User: An arginine juts from a helix of my target, a GTA-gp10 family protein, beside a patch of alanines and phenylalanines. What does such a site want from an antibody Fv?

Target: MEIKLNGKEYAVRYPINSIRLLERQLGRSVFGIFKDIETGNVSFDLMVSVIWAGIIHSNHALTVEAVSQWLEAVHNIAEVFAGCAREFSEACTSRLGVSDKESEPEKN

Starting design: VH: EVQLVESGGGLVQPGGSLRLSCAASGLKFRYFATSWVRQAPGKGLEWVSVFYDEDNINNADSVKGRFTISRDNSKNTLYLQMNSLRAEDTAVYYCARHRGFFSADVWGQGTTVTVSS VL: DIQMTQSPSSLSASVGDRVTITCRASQSSYTFVNWYQQKPGKAPKLLIYATSYLGSGVPSRFSGSGSGTDFTLTISSLQPEDFAIYYCQEYNFFNAQITFGPGTKVDIK

Expert: Every structure and outcome here is a prediction, with no measurement behind it. Numbering runs sequentially along each chain, and binder residues carry a VH or VL label. That arginine is target Arg86, which starts out hydrogen-bonded to VL Tyr49.

User: The first step is VH D53P + VH F101Y + VL F94A. VH Asp53 forms a salt bridge with target Lys35, VH Phe101 rests on Ala82, and VL Phe94 meets Ser43. What happens?

Expert: Predicted affinity decreases, and no reliable pose emerges. Losing the salt bridge and an aromatic contact may matter, but the swaps cannot be judged separately.

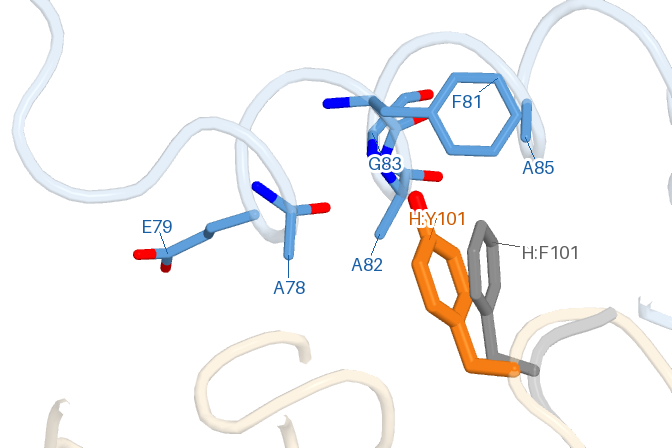
VH F101Y is shown near target Phe81 and Ala82, with the old side chain gray, the new one orange and target residues blue. Each close-up shows one of several predicted models, with close polar atoms joined by dashes; the text goes by what most predictions agree on, which may be fewer bonds.

User: What about VH Y31R + VH H98N + VH F101Y? VH Tyr31 lies against target Phe34 and Val98, VH His98 has no regular partner, and VH Phe101 meets Ala82.

Expert: This variant is less likely to bind, by the model. Its placement is uncertain, though a charged arginine plausibly suits those hydrophobic neighbors poorly.

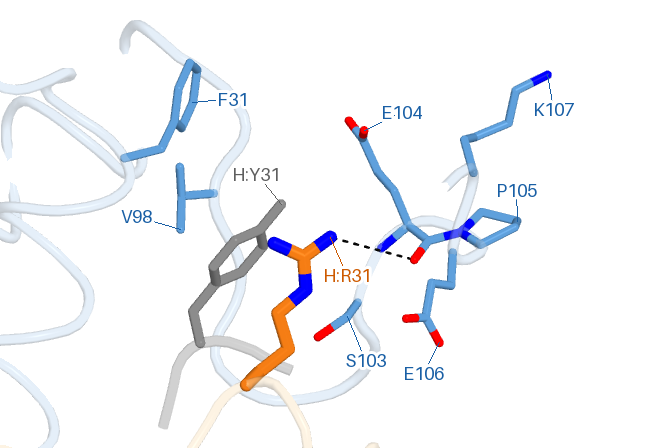
VH Y31R appears with target Phe31, Val98 and Glu104.

User: And VH F32I alone? That ring in CDR-H1 contacts target Phe34 and Glu38.

Expert: The swap is computed to be unfavorable, leaving no dependable pose. As the only change, it implicates this position directly: a shorter, branched isoleucine probably cannot replace the ring's broad face.

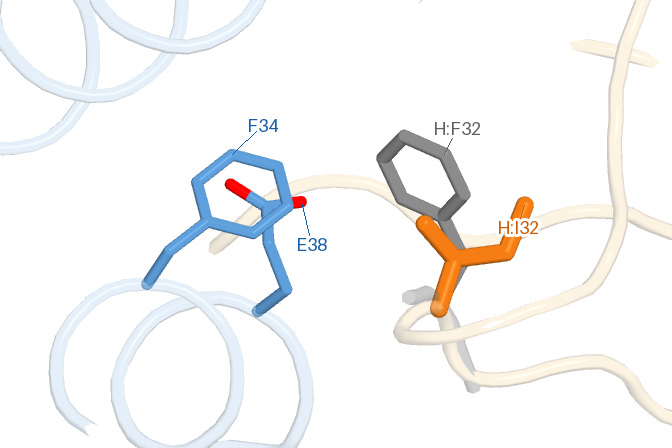
VH F32I is drawn beside target Phe34 and Glu38.

User: Next is VH D53W + VH F101V + VH F102T. The original residues touch target Lys35, Ala82 and Thr39, respectively.

Expert: Predicted affinity decreases, and the new contacts are unresolved. Removing a charge pair while shrinking two CDR-H3 rings may cost too much of the interface.

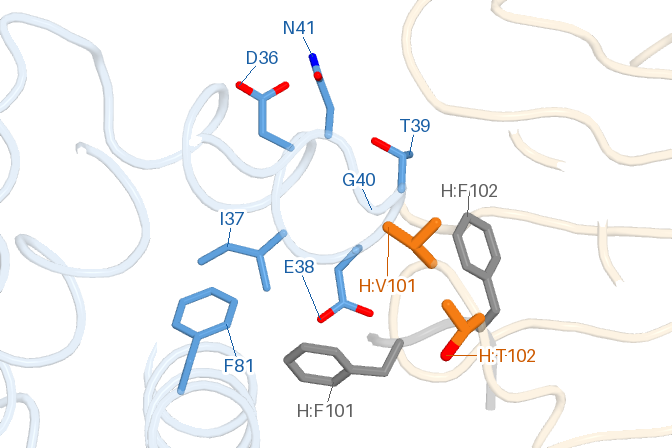
VH F101V + VH F102T are shown with target Ile37, Thr39 and Phe81.

User: How does VH D53P + VH G100D + VL Y49S fare? VH Asp53 pairs with target Lys35, the VH Gly100 backbone hydrogen-bonds to Glu38, and VL Tyr49, in the framework, holds Arg86.

Expert: It is less likely to bind, by the model, and finds no settled position. The new aspartate might repel target Glu38, while the other swaps remove polar partners.

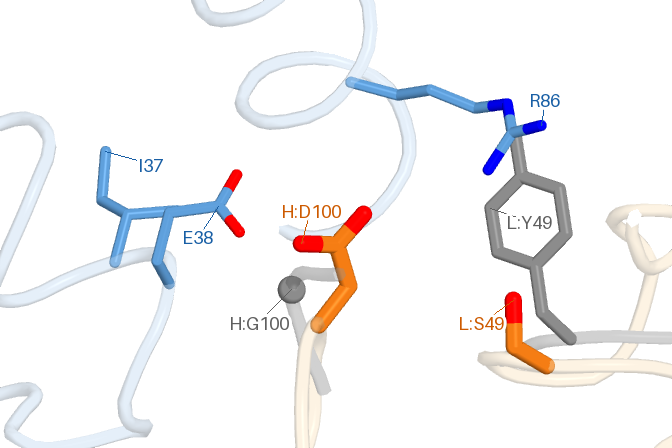
VH G100D + VL Y49S appear with target Ile37, Glu38 and Arg86.

User: Consider VH Y31R + VL S52D + VL F93L. VH Tyr31 touches target Phe34 and Val98, VL Ser52 lacks a steady contact, and VL Phe93 sits among Val42, Ala78 and Phe81.

Expert: The combination is computed to be unfavorable, with no trustworthy geometry. Arginine beside a hydrophobic patch is again a suspect, although it is not isolated here.

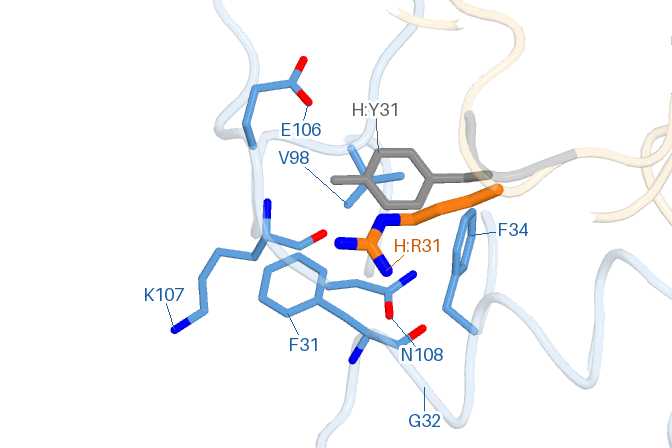
VH Y31R is shown near target Phe31, Phe34 and Val98.

User: What of VH R30S + VL Y53R + VL F93L? VH Arg30 has no consistent partner, VL Tyr53 grazes target Met1, Ala82 and Gly83, and VL Phe93 covers the Phe81 patch.

Expert: Predicted affinity decreases. Without a clear pose, repulsion between the new arginine and target Arg86 is only a guess.

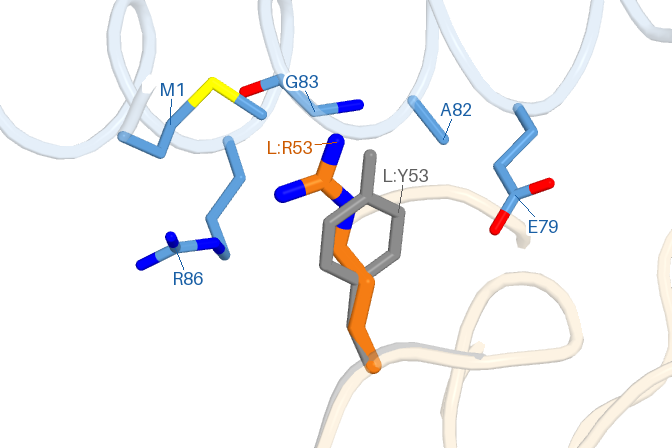
VL Y53R is drawn with target Met1, Glu79 and Arg86.

User: And VH K28T + VH G100S + VL Y53R? VH Lys28 lies along target Glu102 and Glu104, VH Gly100 bonds to Glu38, and VL Tyr53 skims the surface around Gly83.

Expert: By the model, this one is less likely to bind, and its contacts cannot be read. Removing a lysine from acidic surroundings could contribute, but no single swap can be blamed.

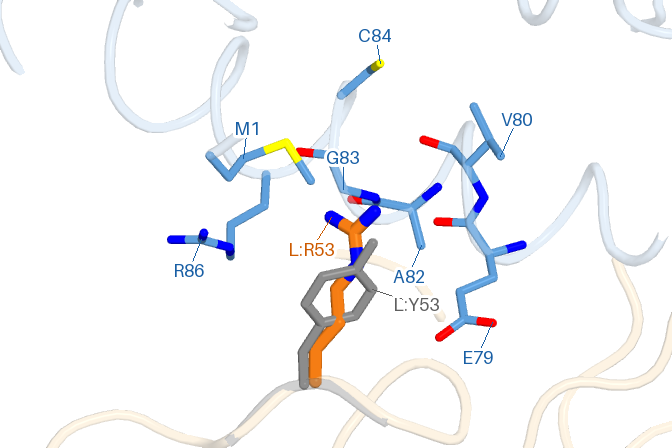
VL Y53R appears beside target Glu79, Gly83 and Arg86.

User: What does VL F93E do by itself? The CDR-L3 ring touches target Val42, Ala78 and Phe81.

Expert: It is computed to be unfavorable, and no convincing complex forms. Burying a carboxylate in this nonpolar patch would likely strip away its water without supplying a partner.

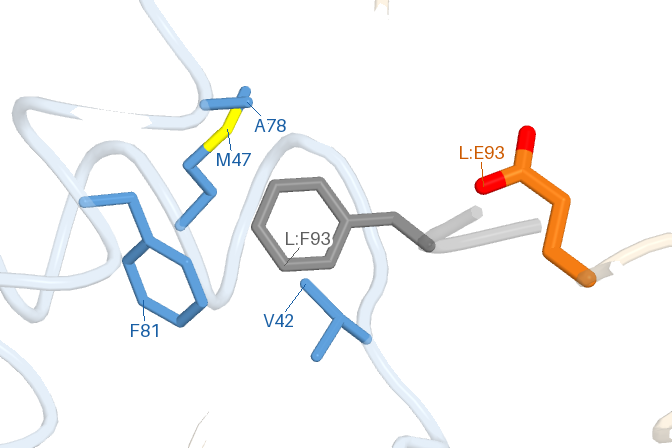
VL F93E is shown with target Val42, Met47, Ala78 and Phe81.

User: Take VH F101Y + VL Y53K + VL F94Y. VH Phe101 meets target Ala82, VL Tyr53 brushes that same area, and VL Phe94 contacts Ser43.

Expert: Predicted affinity decreases, with no firm pose to explain why. Every variant containing VH F101Y has lost ground, which hints that a hydroxyl is unwelcome there, though it never comes alone.

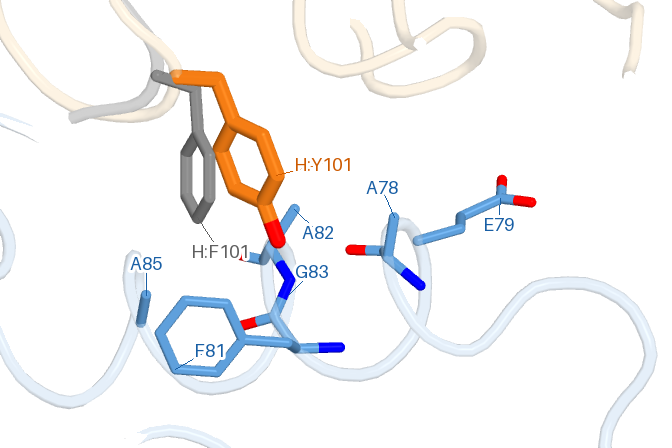
VH F101Y is drawn near target Phe81, Ala82 and Ala85.

User: How about VL Y30L + VL Y49D + VL Y53E? In order, these tyrosines lean on target Phe44, hydrogen-bond to Arg86, and lightly contact Met1, Ala82 and Gly83.

Expert: The set is computed to be unfavorable, and its pose is undetermined. Acids near Arg86 look complementary, but perhaps cannot repay the loss of three rings. The starting sequence remains the best design so far.

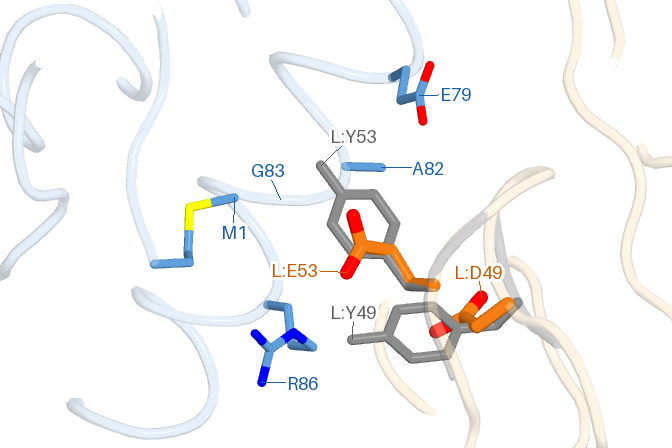
VL Y53E + VL Y49D appear with target Met1, Glu79 and Arg86.

User: What about VH Y31L, replacing the tyrosine against target Phe34 and Val98?

Expert: Predicted affinity increases greatly, making this the best design so far. VH Leu31 keeps both contacts and adds target Phe31. A compact, wholly nonpolar side chain probably fits this cluster better than tyrosine or arginine.

The pose also shifts. VH Val2 reaches target Asp100, VH Phe32 reaches Thr93, and VH Tyr52 reaches Glu38. Meanwhile VH Leu27 gives up its packing and backbone hydrogen bond with Asp100, and VH Lys28 leaves Glu102. Some of the gain may come from this reseating.

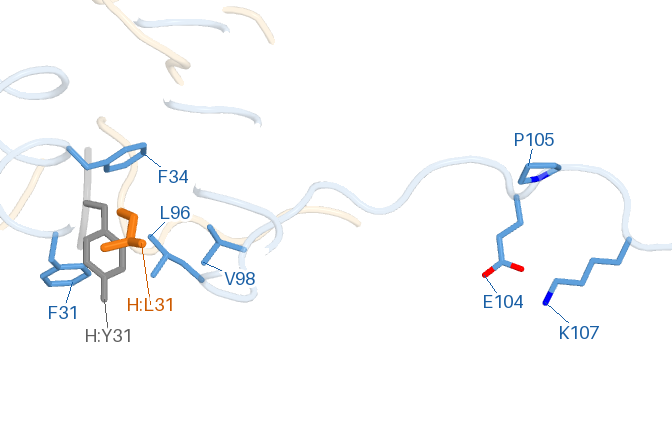
VH Y31L is shown among target Phe31, Phe34, Leu96 and Val98.

User: On that background, what does VH R99F + VH F101L + VL F32L do? VH Arg99 forms a salt bridge with target Asp100 but presses against the like-charged Arg86. VH Phe101 now touches Ile37, Phe81, Ala82 and Ala85, while VL Phe32 just reaches Ala82.

Expert: The result is more likely to bind, by the model, and all three swaps carry forward. VH Phe99 lies across target Arg86, Ser89 and Glu90, VH Leu101 retains Ala82, and VL Leu32 meets Ala78 and Glu79. VH Phe102 gains Gly40, and VL Tyr30 gains Ile77 and Ala78.

At the target's loop, VH Val2 loses Asp100 and VH Gly26 loses a backbone bond to Lys101, while VH Asp105 moves clear of the like-charged Asp100. Relieving the repulsion between arginines plausibly outweighs the lost salt bridge, but the credit belongs to the group.

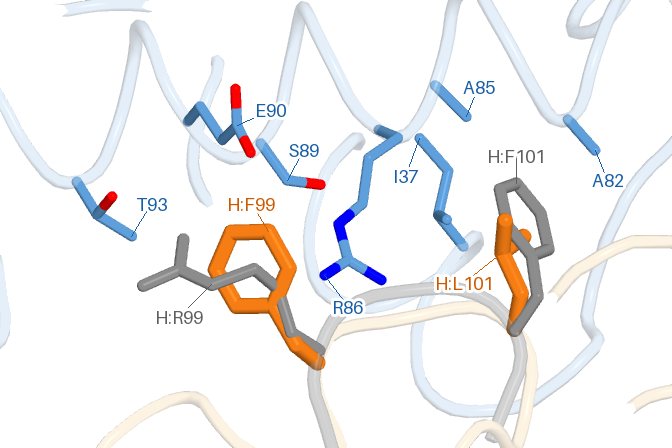
VH R99F + VH F101L are drawn with target Ala82, Arg86, Ser89 and Glu90.

User: And VH A33R? The alanine makes only glancing contact with target Glu38.

Expert: Predicted affinity is essentially unchanged, so the swap is not kept. The arginine rests against Glu38 without forming a salt bridge. Elsewhere, VH Asp105 gains one with target Arg86 and VH Phe102 loses Gly40, so the effects may cancel.

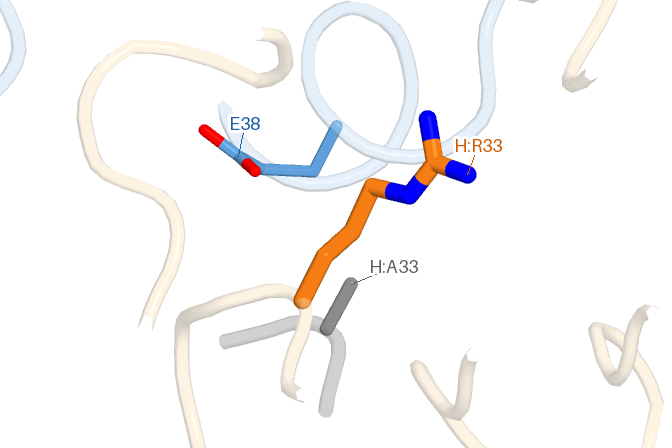
VH A33R appears beside target Glu38.

User: What about VH G100S + VL S29V + VL F93I? VH Gly100 bonds to target Glu38 through its backbone, VL Ser29 has no stable contact, and VL Phe93 now touches Val42, Phe81 and Ala82.

Expert: Together they are computed to be favorable, and this becomes the best design so far. VH Ser100 keeps the Glu38 bond, contacts target Arg86 and hydrogen-bonds to its backbone. VL Val29 grazes Ala78, and VL Ile93 settles on Ala78 and Phe81. VH Leu101 also gains Phe81, and VL Phe94 gains Ser43.

The added hydrogen bond and rearranged hydrophobic packing may both help. VH G100S also appears in an earlier losing combination, so a rejected set does not rule out each member.

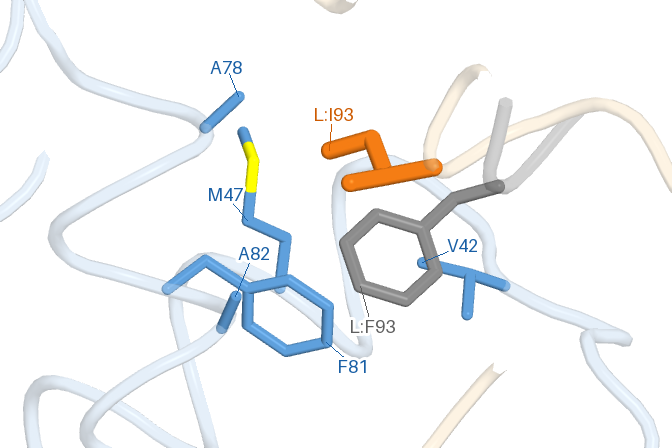
VL F93I is shown with target Val42, Ala78, Phe81 and Ala82.

User: How does VH L101V + VH D105L + VL F94R fare? VH Leu101 touches target Ile37, Phe81 and Ala82 and shares a backbone bond with Ile37. VH Asp105 is again near Asp100, and VL Phe94 covers Val42, Ser43, Phe44 and Met47.

Expert: Predicted affinity decreases sharply, no credible pose remains, and the swaps are dropped. Valine may be too short, and arginine probably suits the largely nonpolar patch badly, outweighing any relief from separating two acids.

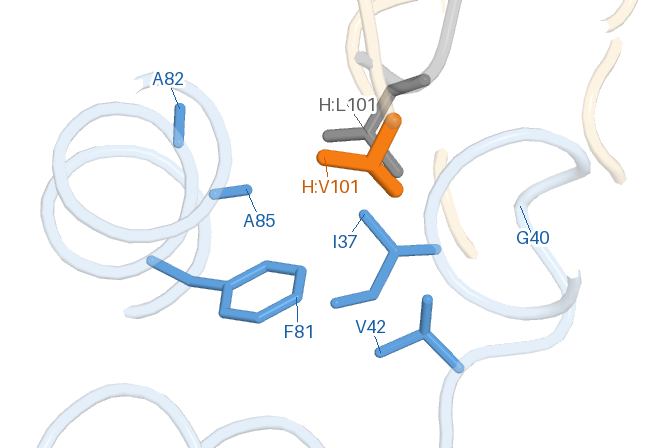
VH L101V is drawn near target Ile37, Phe81 and Ala82.

User: Which design is best overall?

Expert: It carries VH Y31L + VH R99F + VH G100S + VH F101L + VL S29V + VL F32L + VL F93I, and its predicted affinity is far above the start's, with a confidently modelled interface.

Final design: VH: EVQLVESGGGLVQPGGSLRLSCAASGLKFRLFATSWVRQAPGKGLEWVSVFYDEDNINNADSVKGRFTISRDNSKNTLYLQMNSLRAEDTAVYYCARHFSLFSADVWGQGTTVTVSS VL: DIQMTQSPSSLSASVGDRVTITCRASQSVYTLVNWYQQKPGKAPKLLIYATSYLGSGVPSRFSGSGSGTDFTLTISSLQPEDFAIYYCQEYNIFNAQITFGPGTKVDIK

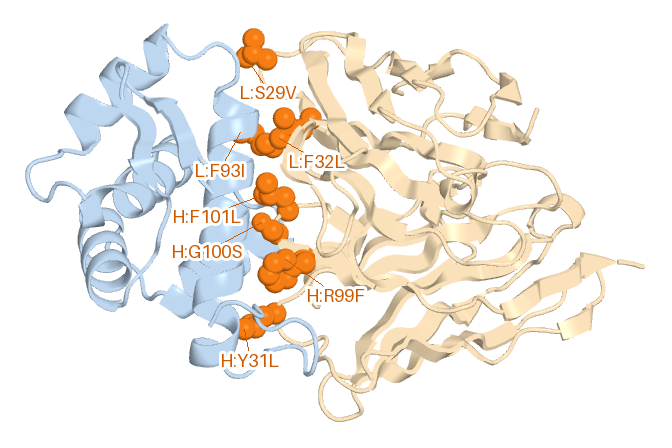
The whole final complex shows the target in pale blue and the binder in pale orange, with side chains that differ from the start as orange spheres.

User: So what does this target want from a binder?

Expert: The predictions favor well-fitted hydrophobic side chains, with the clearest evidence coming from single swaps. They prefer leucine at VH 31 against target Phe31, Phe34 and Val98, phenylalanine over isoleucine at VH 32, and a nonpolar residue at VL 93 against Ala78 and Phe81.

Grouped swaps suggest phenylalanine at VH 99 and serine at VH 100 beside target Arg86, leucines at VH 101 and VL 32 along the same helix, and retained rings at VL 30, 49, 53 and 94. Two salt bridges accompany this packing: VH Asp53 with target Lys35, and VH Arg97 with target Asp100.

The predictions disfavor glutamate at VL 93 and, less certainly, charges at VH 31, VL 53 or VL 94 and tyrosine or valine at VH 101. Shape seems to matter as much as greasiness, since trading a ring for an aliphatic side chain is favored at VH 31 and disfavored right next door.